# Designing a minibinder for the DnaK suppressor protein

A phenylalanine, set in a loop among glutamates and aspartates, stands out at this site on the DnaK suppressor protein from Gammaproteobacteria. Its ring offers a nonpolar surface in a strongly acidic neighbourhood, and the nearby loops offer backbone groups for hydrogen bonding. The binder is a helical protein of 79 residues. All structures and outcomes here are computed predictions, and none comes from an experiment.

Target sequence: MLTQEQLLAMSEEDYMNDQQLEFFHNLLVNMKQEIREQIETAREEIGKIEYEADELDKASQEEERRLQLRFLDRQTKLLPKIDEALKRIEDGEFGFCEVTGEPITVPRLLARPTATLCAEEKIRQEQQERNYRDN

Starting binder: GEEREAALALVRQIMEEMERLLEEAESGGGDPREIKDEIQRLSNRAYIIAREFLDEDQKREVYKFLRDIRKELRELMAQ

The predicted pose of the binder on its target:
């Protein structure tokens, strides 16, 4: 199994070979497990707030509950993105921009393993969405 | 210029070799694993040359070809 340092040192000619794909597969599986654990913990914390609420601290507890629900929603939405990334590994598409076909790059995928767009295409789409909404 | 035209010719040569290797694998010639590894290396070489020397329209055409080859190879190896 490659280390992150070994992965970053590999030649561009080795991009998304079997060793690199195994690295990202393990990364994504571990992320998925960590997210499942975070979701369970958040659900437990929300349950404690509901049963232990005290009249003197209700405003503070409502704010904490709201933050935990927002966190839970965010983490729950990551799971399908991880599954999609794992499917892209199976389909031979992982690591390549779904619009332009160019490599997303190893450093970008290390920071955001669920990325499906290269940096340039991501920026272009965010700018188009801003322009369309502001009309 | 001359440099971009030479790069395009080289990439086309690489792409032709990838097609030949894929046809060889489809007909049962050679070791399929070795052919897969060679196509992968050629694909990454084509990407590097295209990124360095080709214009945007040429790069788009090359990247589409490379994506199609990856799909074809995956389907072949899944048999």
């Amino acid at each position: 199994m490659l280390t992150q340092e070994q992965l970053l040192a590999m030649s561009e000619e080795d991009y998304m070979n079997d060793q690199q794909l195994e690295f990202f597969h393990n990364l994504l599986v571990n992320m998925k497990q960590e997210i499942r654990e975070q979701i369970e913990t958040a659900r437990e914390e929300i349950g404690k707030i509901e049963y232990e609420a005290d009249e003197l601290d209700k405003a503070s507890q409502e704010e904490e509950r709201r933050l935990q629900l927002r966190f839970l929603d965010r983490q729950t939405k990551l799971l399908p993105k991880i599954d999609e990334a794992l499917k892209r590994i199976e389909d031979g598409e992982f690591g390549f921009c779904e619009v332009t076909g160019e490599p997303i790059t190893v450093p970008r995928l290390l920071a955001r393993p669920t990325a499906t767009l290269c940096a340039e295409e991501k920026i272009r789409q965010e700018q188009q969405e801003r322009n369309y909404r502001d009309n | 210029g001359e440099e971009r035209e030479a790069a395009l010719a080289l990439v086309r040569q690489i792409m032709e070799e990838m097609e030949r290797l894929l046809e060889e694998a489809e007909s049962g010639g050679g070791d399929p694993r070795e052919i897969k590894d060679e196509i992968q290396r050629l694909s990454n070489r084509a990407y590097i040359i295209a990124r360095e020397f080709l214009d945007e329209d040429q790069k788009r055409e090359v990247y589409k070809f490379l994506r199609d080859i990856r799909k074809e190879l995956r389907e072949l190896m899944a048999q």

Helix 2 of the binder initially lies along target residues E12 to D18, which it meets through K36, Q40, N44, I48 and R51, while its Y47 rests on the target's P103. Helix 3 brings Y63, R67, R70 and R74 to the target stretch from D91 to E102.

Each trial makes one or more swaps in the binder and is compared with the baseline, the best design so far.

## 1. What does I48→V/R51→E do to the starting design?

The pair is expected to reduce affinity. In helix 2, I48 lies against the target's E12 and R51 forms a salt bridge with it, whereas the variant cannot be placed on the target with confidence. Repulsion between the new glutamate and the target's E12 is a plausible cause, but its effect cannot be separated from that of the smaller valine. The starting design remains the baseline.

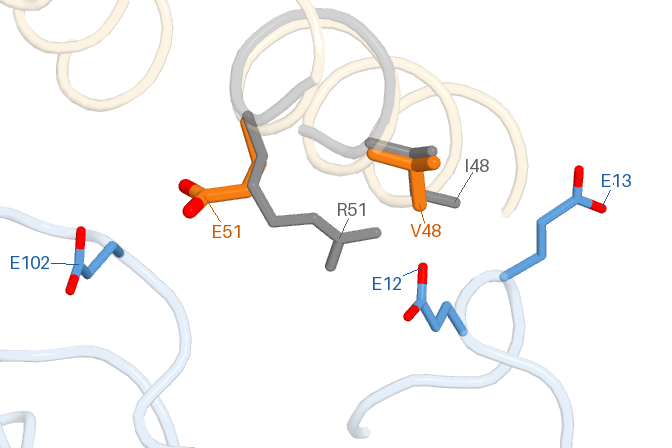
I48→V/R51→E is shown with old side chains in gray, new ones in orange, and target residues E12, E13 and E102 in blue. In every panel, a dashed line is a polar contact in that particular model; some don't hold up in repeat predictions, and the text doesn't count them.

## 2. How does M18→I fare in helix 1?

Predicted affinity is higher, and this variant becomes the baseline. Neither methionine nor isoleucine makes lasting contact with the target here, but salt bridges appear on helix 2, from the binder's R33 to the target's D18 and from the binder's R45 to the target's E13. The branched side chain may alter how the helices sit together, which would make the benefit indirect.

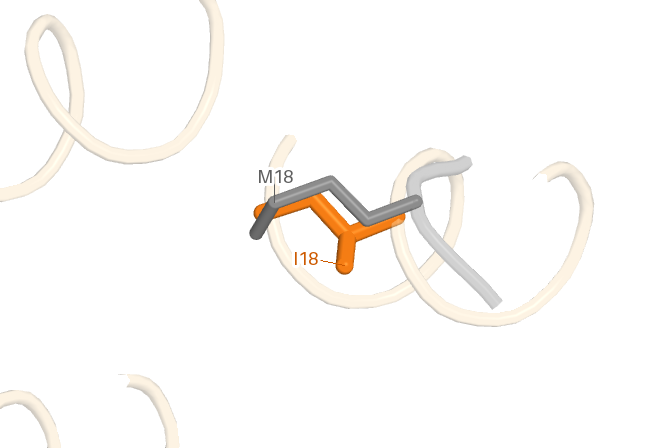
M18→I is shown, with no target residue close enough to draw.

## 3. Does K71→R make a difference?

Predicted affinity is about the same. The lysine in helix 3 only grazes the target's E93, while the longer arginine forms a salt bridge with it. Meanwhile, the bridge between the binder's R33 and the target's D18 disappears, so gain and loss may cancel. The swap is not kept.

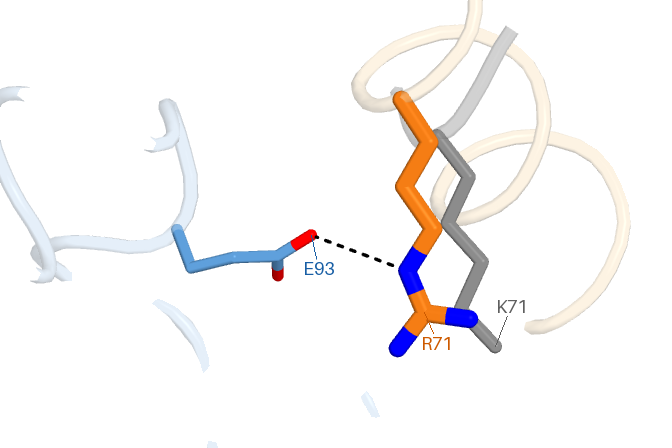
K71→R is shown beside the target's E93.

## 4. What follows from R67→I?

This swap is expected to reduce affinity. In the current baseline, R67 of helix 3 just brushes the target's E98 and V99. Isoleucine settles against the target's G101, and the binder's Y63 gains contact with the target's T100. The added packing does not explain the decline, but a positive charge near this acidic surface may be useful even without a salt bridge. R67 stays.

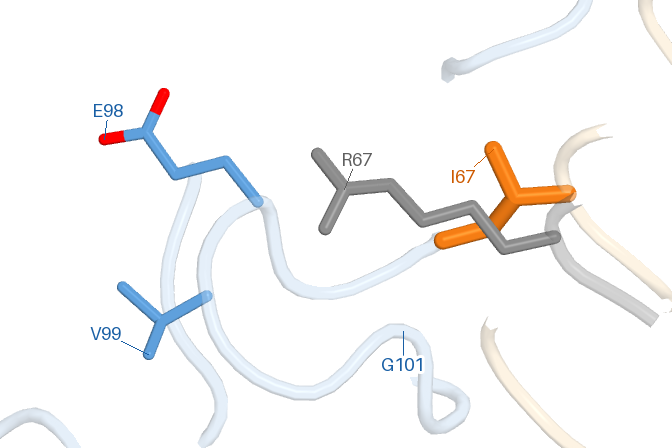
R67→I is shown with target residues E98, V99 and G101.

## 5. How does the binder respond to R51→Y?

Predicted affinity is much lower, and the baseline stands. The arginine in helix 2 pairs with the target's E12, while the tyrosine variant has no reliable bound arrangement. A bulky, neutral ring probably suits this acidic patch less well than a flexible, positively charged side chain.

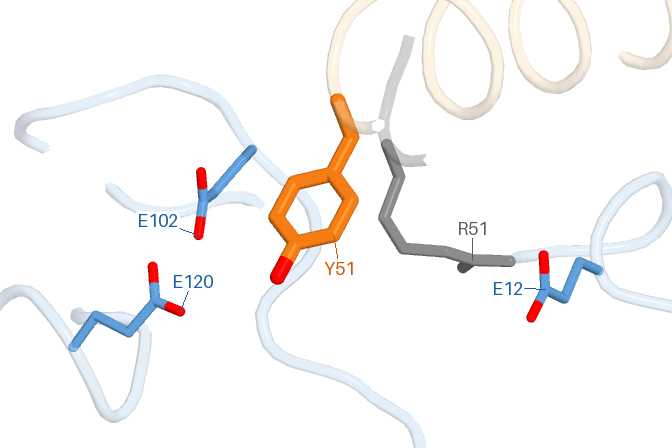
R51→Y is shown with target residues E12, E102 and E120.

## 6. What happens with E3→L/R51→K?

Together they leave predicted affinity essentially unchanged, and neither is kept. Position 3, in helix 1, has no stable contact with the target before or after. Lysine at 51 does not maintain the salt bridge to the target's E12, and the binder's R33 also loses its bridge to the target's D18.

The bridge from position 51 therefore seems dispensable. Set beside the glutamate and tyrosine variants, this suggests that positive charge there matters more than an exact pairing, although a contribution from E3→L cannot be excluded.

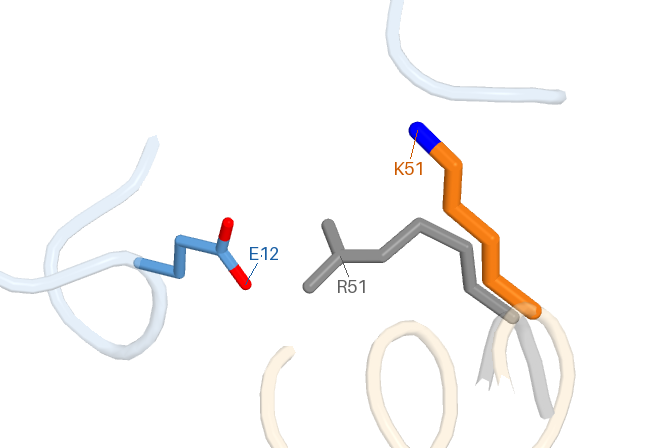
R51→K is shown with the target's E12.

## 7. What is the effect of R70→Q?

The swap is expected to reduce affinity sharply. From helix 3, R70 forms a salt bridge with the target's E93 and lies against the ring of the target's F96. With glutamine, the binder's position on the target becomes uncertain. Glutamine is polar but shorter and uncharged, so it probably cannot fill both roles. The baseline keeps R70.

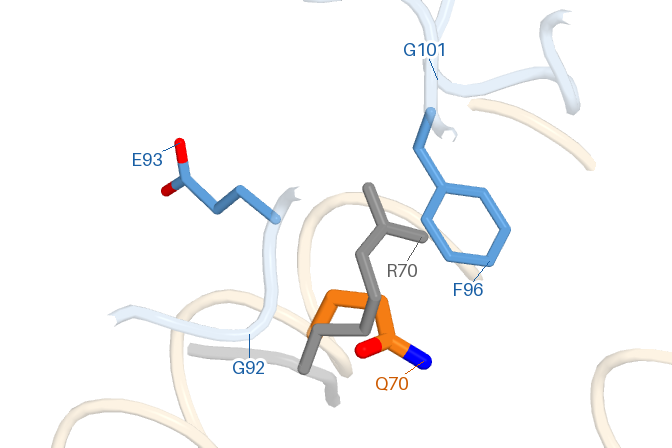
R70→Q is shown with target residues G92, E93, F96 and G101.

## 8. How does R70→Y compare with the baseline?

Its predicted affinity is far lower, so it is set aside. Tyrosine could in principle stack on the target's F96 and donate a hydrogen bond to the target's E93, echoing the arginine's contacts. No dependable complex emerges, however, which suggests that a hydroxyl is a poor substitute for the charged group.

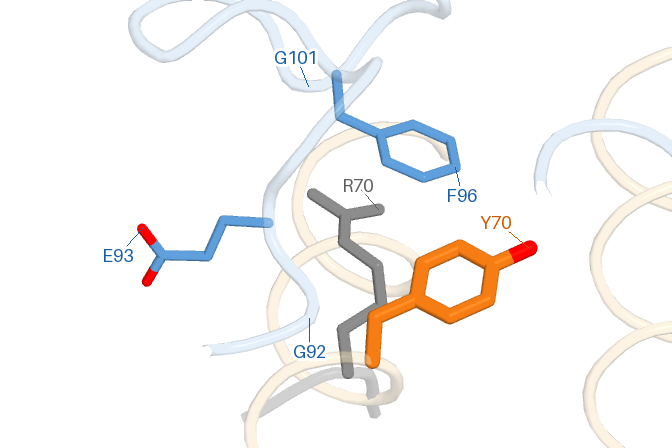
R70→Y is drawn alongside the target's G92, E93, F96 and G101.

## 9. What does R70→F bring?

It brings a large drop in predicted affinity and is not kept. Phenylalanine offers a ring to the target's F96 but has nothing to replace the salt bridge with the target's E93. The modelled placement is too uncertain to reveal new contacts, and nonpolar bulk alone appears insufficient here.

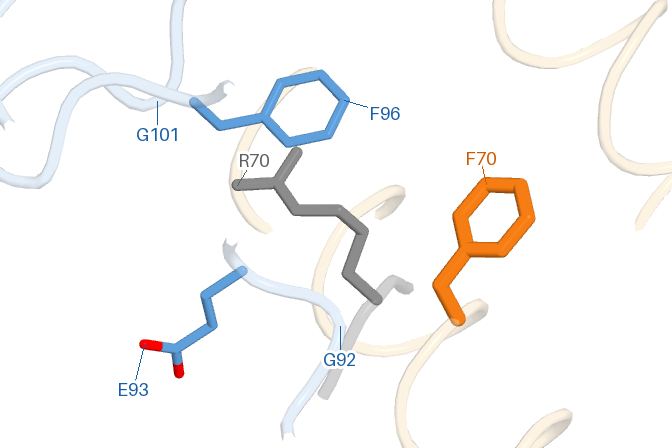
R70→F appears with target residues G92, E93, F96 and G101.

## 10. What comes of shortening a side chain with Q40→N?

The swap is expected to enhance affinity, and it joins M18→I in the baseline. Glutamine in helix 2 forms a hydrogen bond with the backbone of the target's M16. Asparagine carries the same amide on a chain one carbon shorter and bonds to the backbone of the target's Y15 instead. The shorter reach may fit this loop better, with less flexibility to give up on binding.

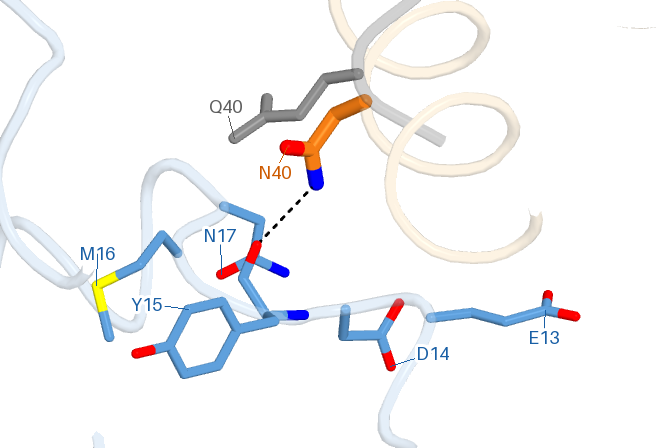
Q40→N is shown with target residues E13, D14, Y15, M16 and N17.

## 11. How does R70→H perform?

Predicted affinity is much lower, and arginine stays. In this baseline, R70 has a hydrogen bond to the backbone of the target's G92 as well as its contacts with the target's E93 and F96. Histidine preserves only the packing against that ring, while the binder's R74 picks up a contact with the target's E90.

Histidine is short and usually neutral. Taken with glutamine, tyrosine and phenylalanine, it implies that this spot calls for arginine's combination of reach, charge and hydrogen bonding.

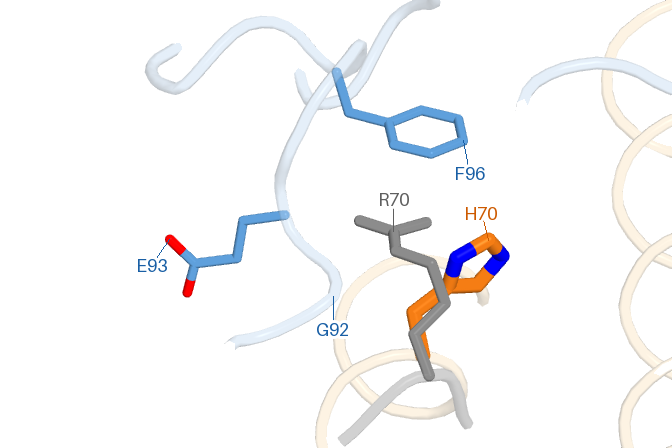
R70→H is shown with the target's G92, E93 and F96.

## 12. What do R33→Q/R74→V do together?

Predicted affinity is higher, and both swaps enter the baseline. In helix 2, glutamine at 33 replaces a salt bridge to the target's D18 with a hydrogen bond. In helix 3, valine at 74 gives up a hydrogen bond to the backbone of the target's D91 but still rests against that residue.

The contacts do not readily explain the gain, and neither swap can take the credit alone. The result does show that removing positive charge can be favorable in the predictions, even against an acidic site.

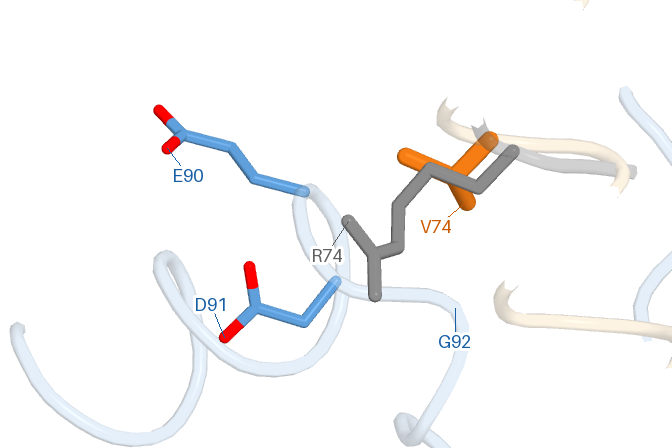
R74→V is shown with target residues E90, D91 and G92.

## 13. Where does N40→E lead?

It is expected to reduce affinity greatly. Asparagine bonds to the backbone of the target's Y15 and sits against the target's N17. Glutamate loses these contacts and brings a negative charge close to the target's D18. Repulsion probably adds to the cost of losing the amide, since a carboxylate cannot donate a hydrogen bond. N40 is retained.

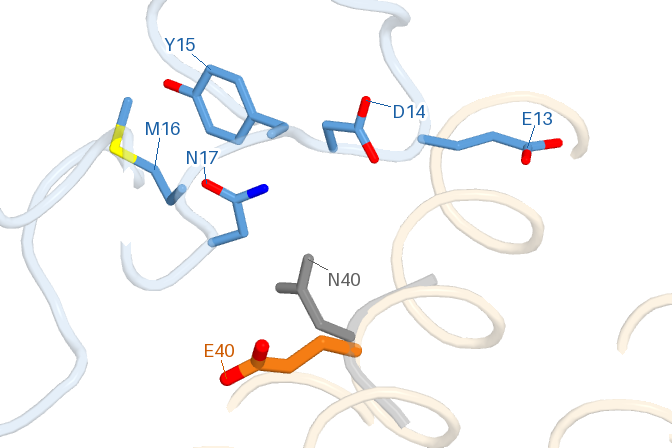
N40→E is drawn beside the target's E13, D14, Y15, M16 and N17.

## 14. What changes with Q13→A/I48→A?

Predicted affinity changes little, so the baseline stays as it is. Binder position 13, in helix 1, has no persistent target contact with either side chain. In helix 2, trimming I48 to alanine leaves only a glancing touch on the target's E12, which suggests that the isoleucine's packing contributes little.

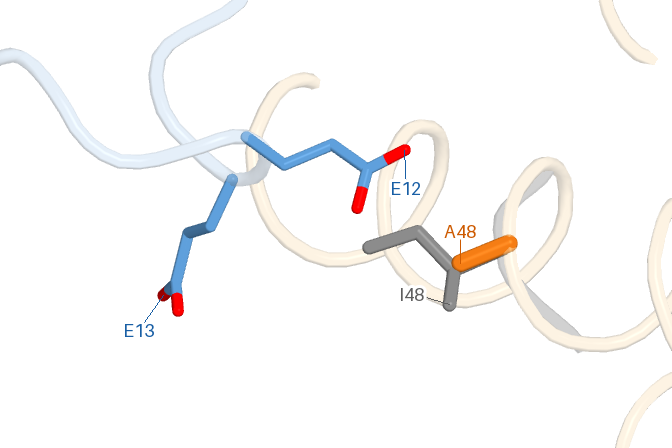
I48→A is shown with target residues E12 and E13.

## 15. How does the design respond to K36→E/R67→E?

Predicted affinity is far lower, and the pair is dropped. In the baseline, K36 of helix 2 forms a salt bridge with the target's D18, and R67 of helix 3 leans on the target's E93. The variant yields no trustworthy bound structure. Each swap puts an acid where a base faces a target acid, so repulsion is a likely cause, though the share of each is unknown.

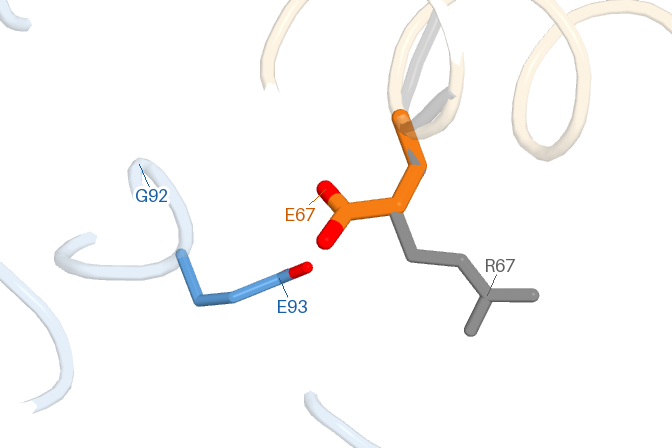
R67→E is shown with the target's G92 and E93, with the variant superimposed on the earlier design's pose.

## 16. Does E23→R/F65→Y shift the prediction?

The pair is expected to leave affinity about where it is. Position 23 in helix 1 reverses its charge and position 65 in helix 3 gains a hydroxyl, but neither engages the target consistently, before or after. Extra positive charge may do little without a nearby partner. Neither swap is carried forward.

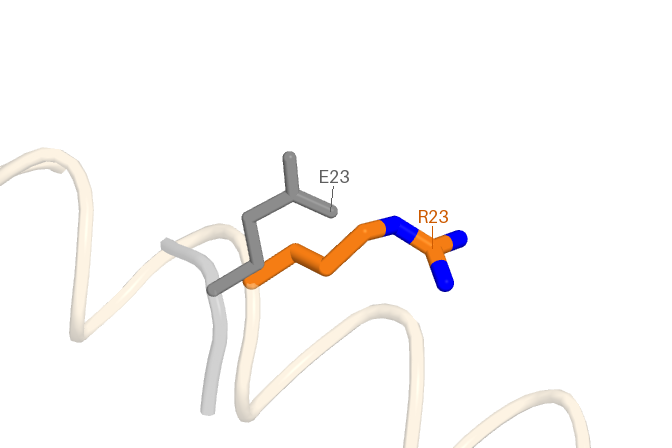
E23→R is shown, with no target residue near enough to include.

## 17. What is the result of I69→V?

Predicted affinity holds roughly steady, and I69 remains. Although it neighbours the binder's R70 in helix 3, neither isoleucine nor valine has a sustained target contact here. Successive side chains in a helix point about 100 degrees apart, which may explain why adjacent positions differ so much in tolerance.

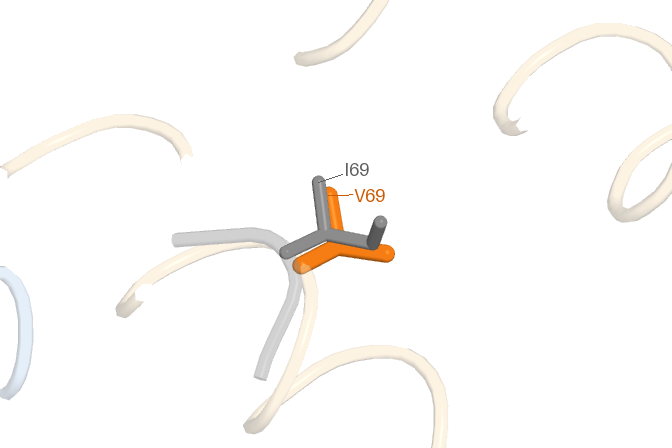
I69→V is shown, with the target too distant to draw.

## 18. How does M15→E/E16→A turn out?

There is no clear change in predicted affinity, and the baseline is retained. The swaps remove a methionine and move a negative charge one place along the binder's helix 1. Neither the old nor the new side chains hold a contact with the target, which fits the neutral result.

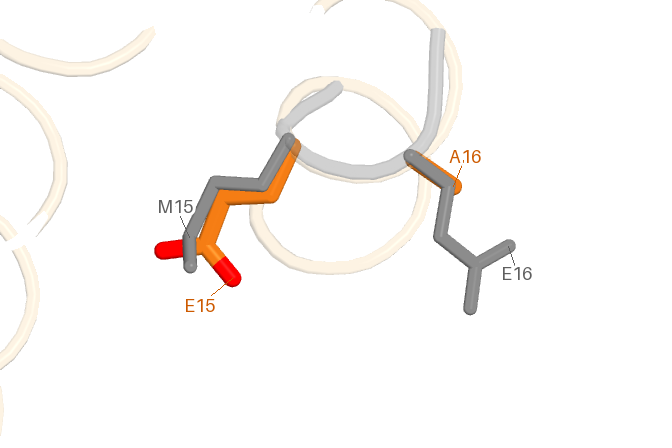
M15→E/E16→A is shown, with no target residue within drawing range.

## 19. What does E56→P do in helix 3?

Predicted affinity is much the same, and the swap is not adopted. Neither glutamate nor proline makes regular contact with the target. Proline often disrupts helices, but this position appears to lie near the start of helix 3, where its ring is usually easier to accommodate.

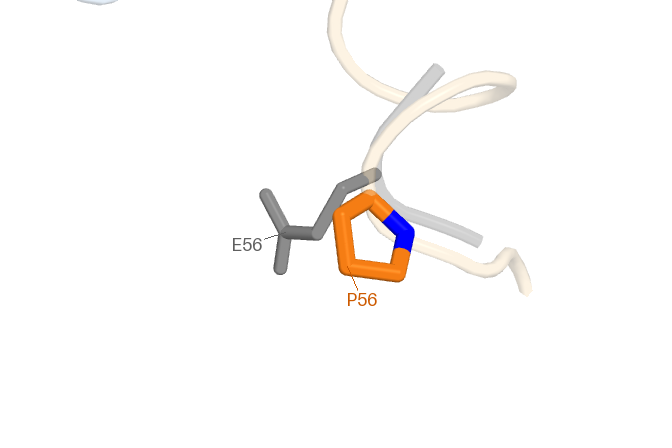
E56→P is shown, with no target residue close enough to appear.

## The best design and what this target wants

The best design is the baseline set in trial 12, carrying M18→I/R33→Q/Q40→N/R74→V. Its predicted affinity is far higher than that of the starting binder, and its interface is modelled with confidence.

Final binder: GEEREAALALVRQIMEEIERLLEEAESGGGDPQEIKDEINRLSNRAYIIAREFLDEDQKREVYKFLRDIRKELVELMAQ

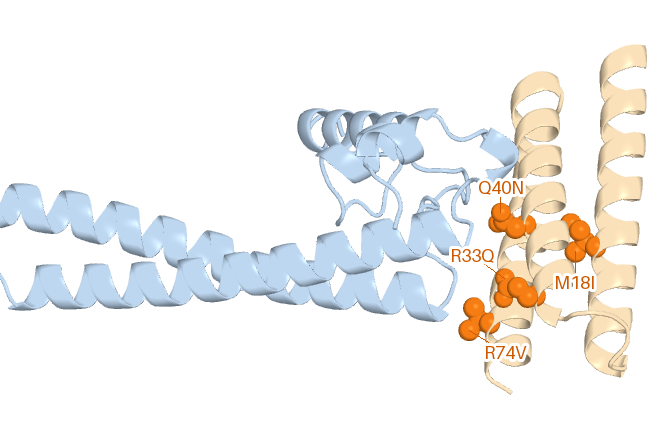
The whole final complex is shown with the target in pale blue, the binder in pale orange, and the side chains that differ from the start as orange spheres.

On helix 3, the predictions most clearly favor arginine at binder position 70, where it reaches the target's G92 backbone, E93 carboxylate and F96 ring. Glutamine, tyrosine, phenylalanine and histidine are all expected to reduce affinity greatly. Arginine is also preferred to isoleucine at 67, while a compact valine at 74 is enough to meet the target's D91.

On helix 2, the predictions favor neutral amides against the target's backbone, with asparagine ahead of glutamine at 40. The binder's N44 likewise bonds to the backbone of the target's E13 and Y15. Around these amides, basic or polar side chains face the acids: the binder's Q33 and K36 meet the target's D18, and the binder's R45 and R51 meet the target's E13 and E12, respectively. Lysine appears acceptable at 51, as does alanine at 48.

Binder tyrosines supply further packing, Y47 against the target's F96 and P103 and Y63 against the target's G101 and E102. Like N44 and R45, they are never swapped, so their value is inferred from contacts alone. The binder's D37 is also untested and leaves a negative charge close to the target's D18. Away from the interface, isoleucine is favored at binder position 18, and the other swaps tried make little apparent difference.

The predictions argue against replacing the binder's R70, placing tyrosine at 51, or turning new glutamates toward the target's acids. That last warning is clearest at binder position 40 and rests on paired swaps at 36, 51 and 67. Overall, they favor positive charge at particular positions, combined with short amides that fit the target's exposed backbone.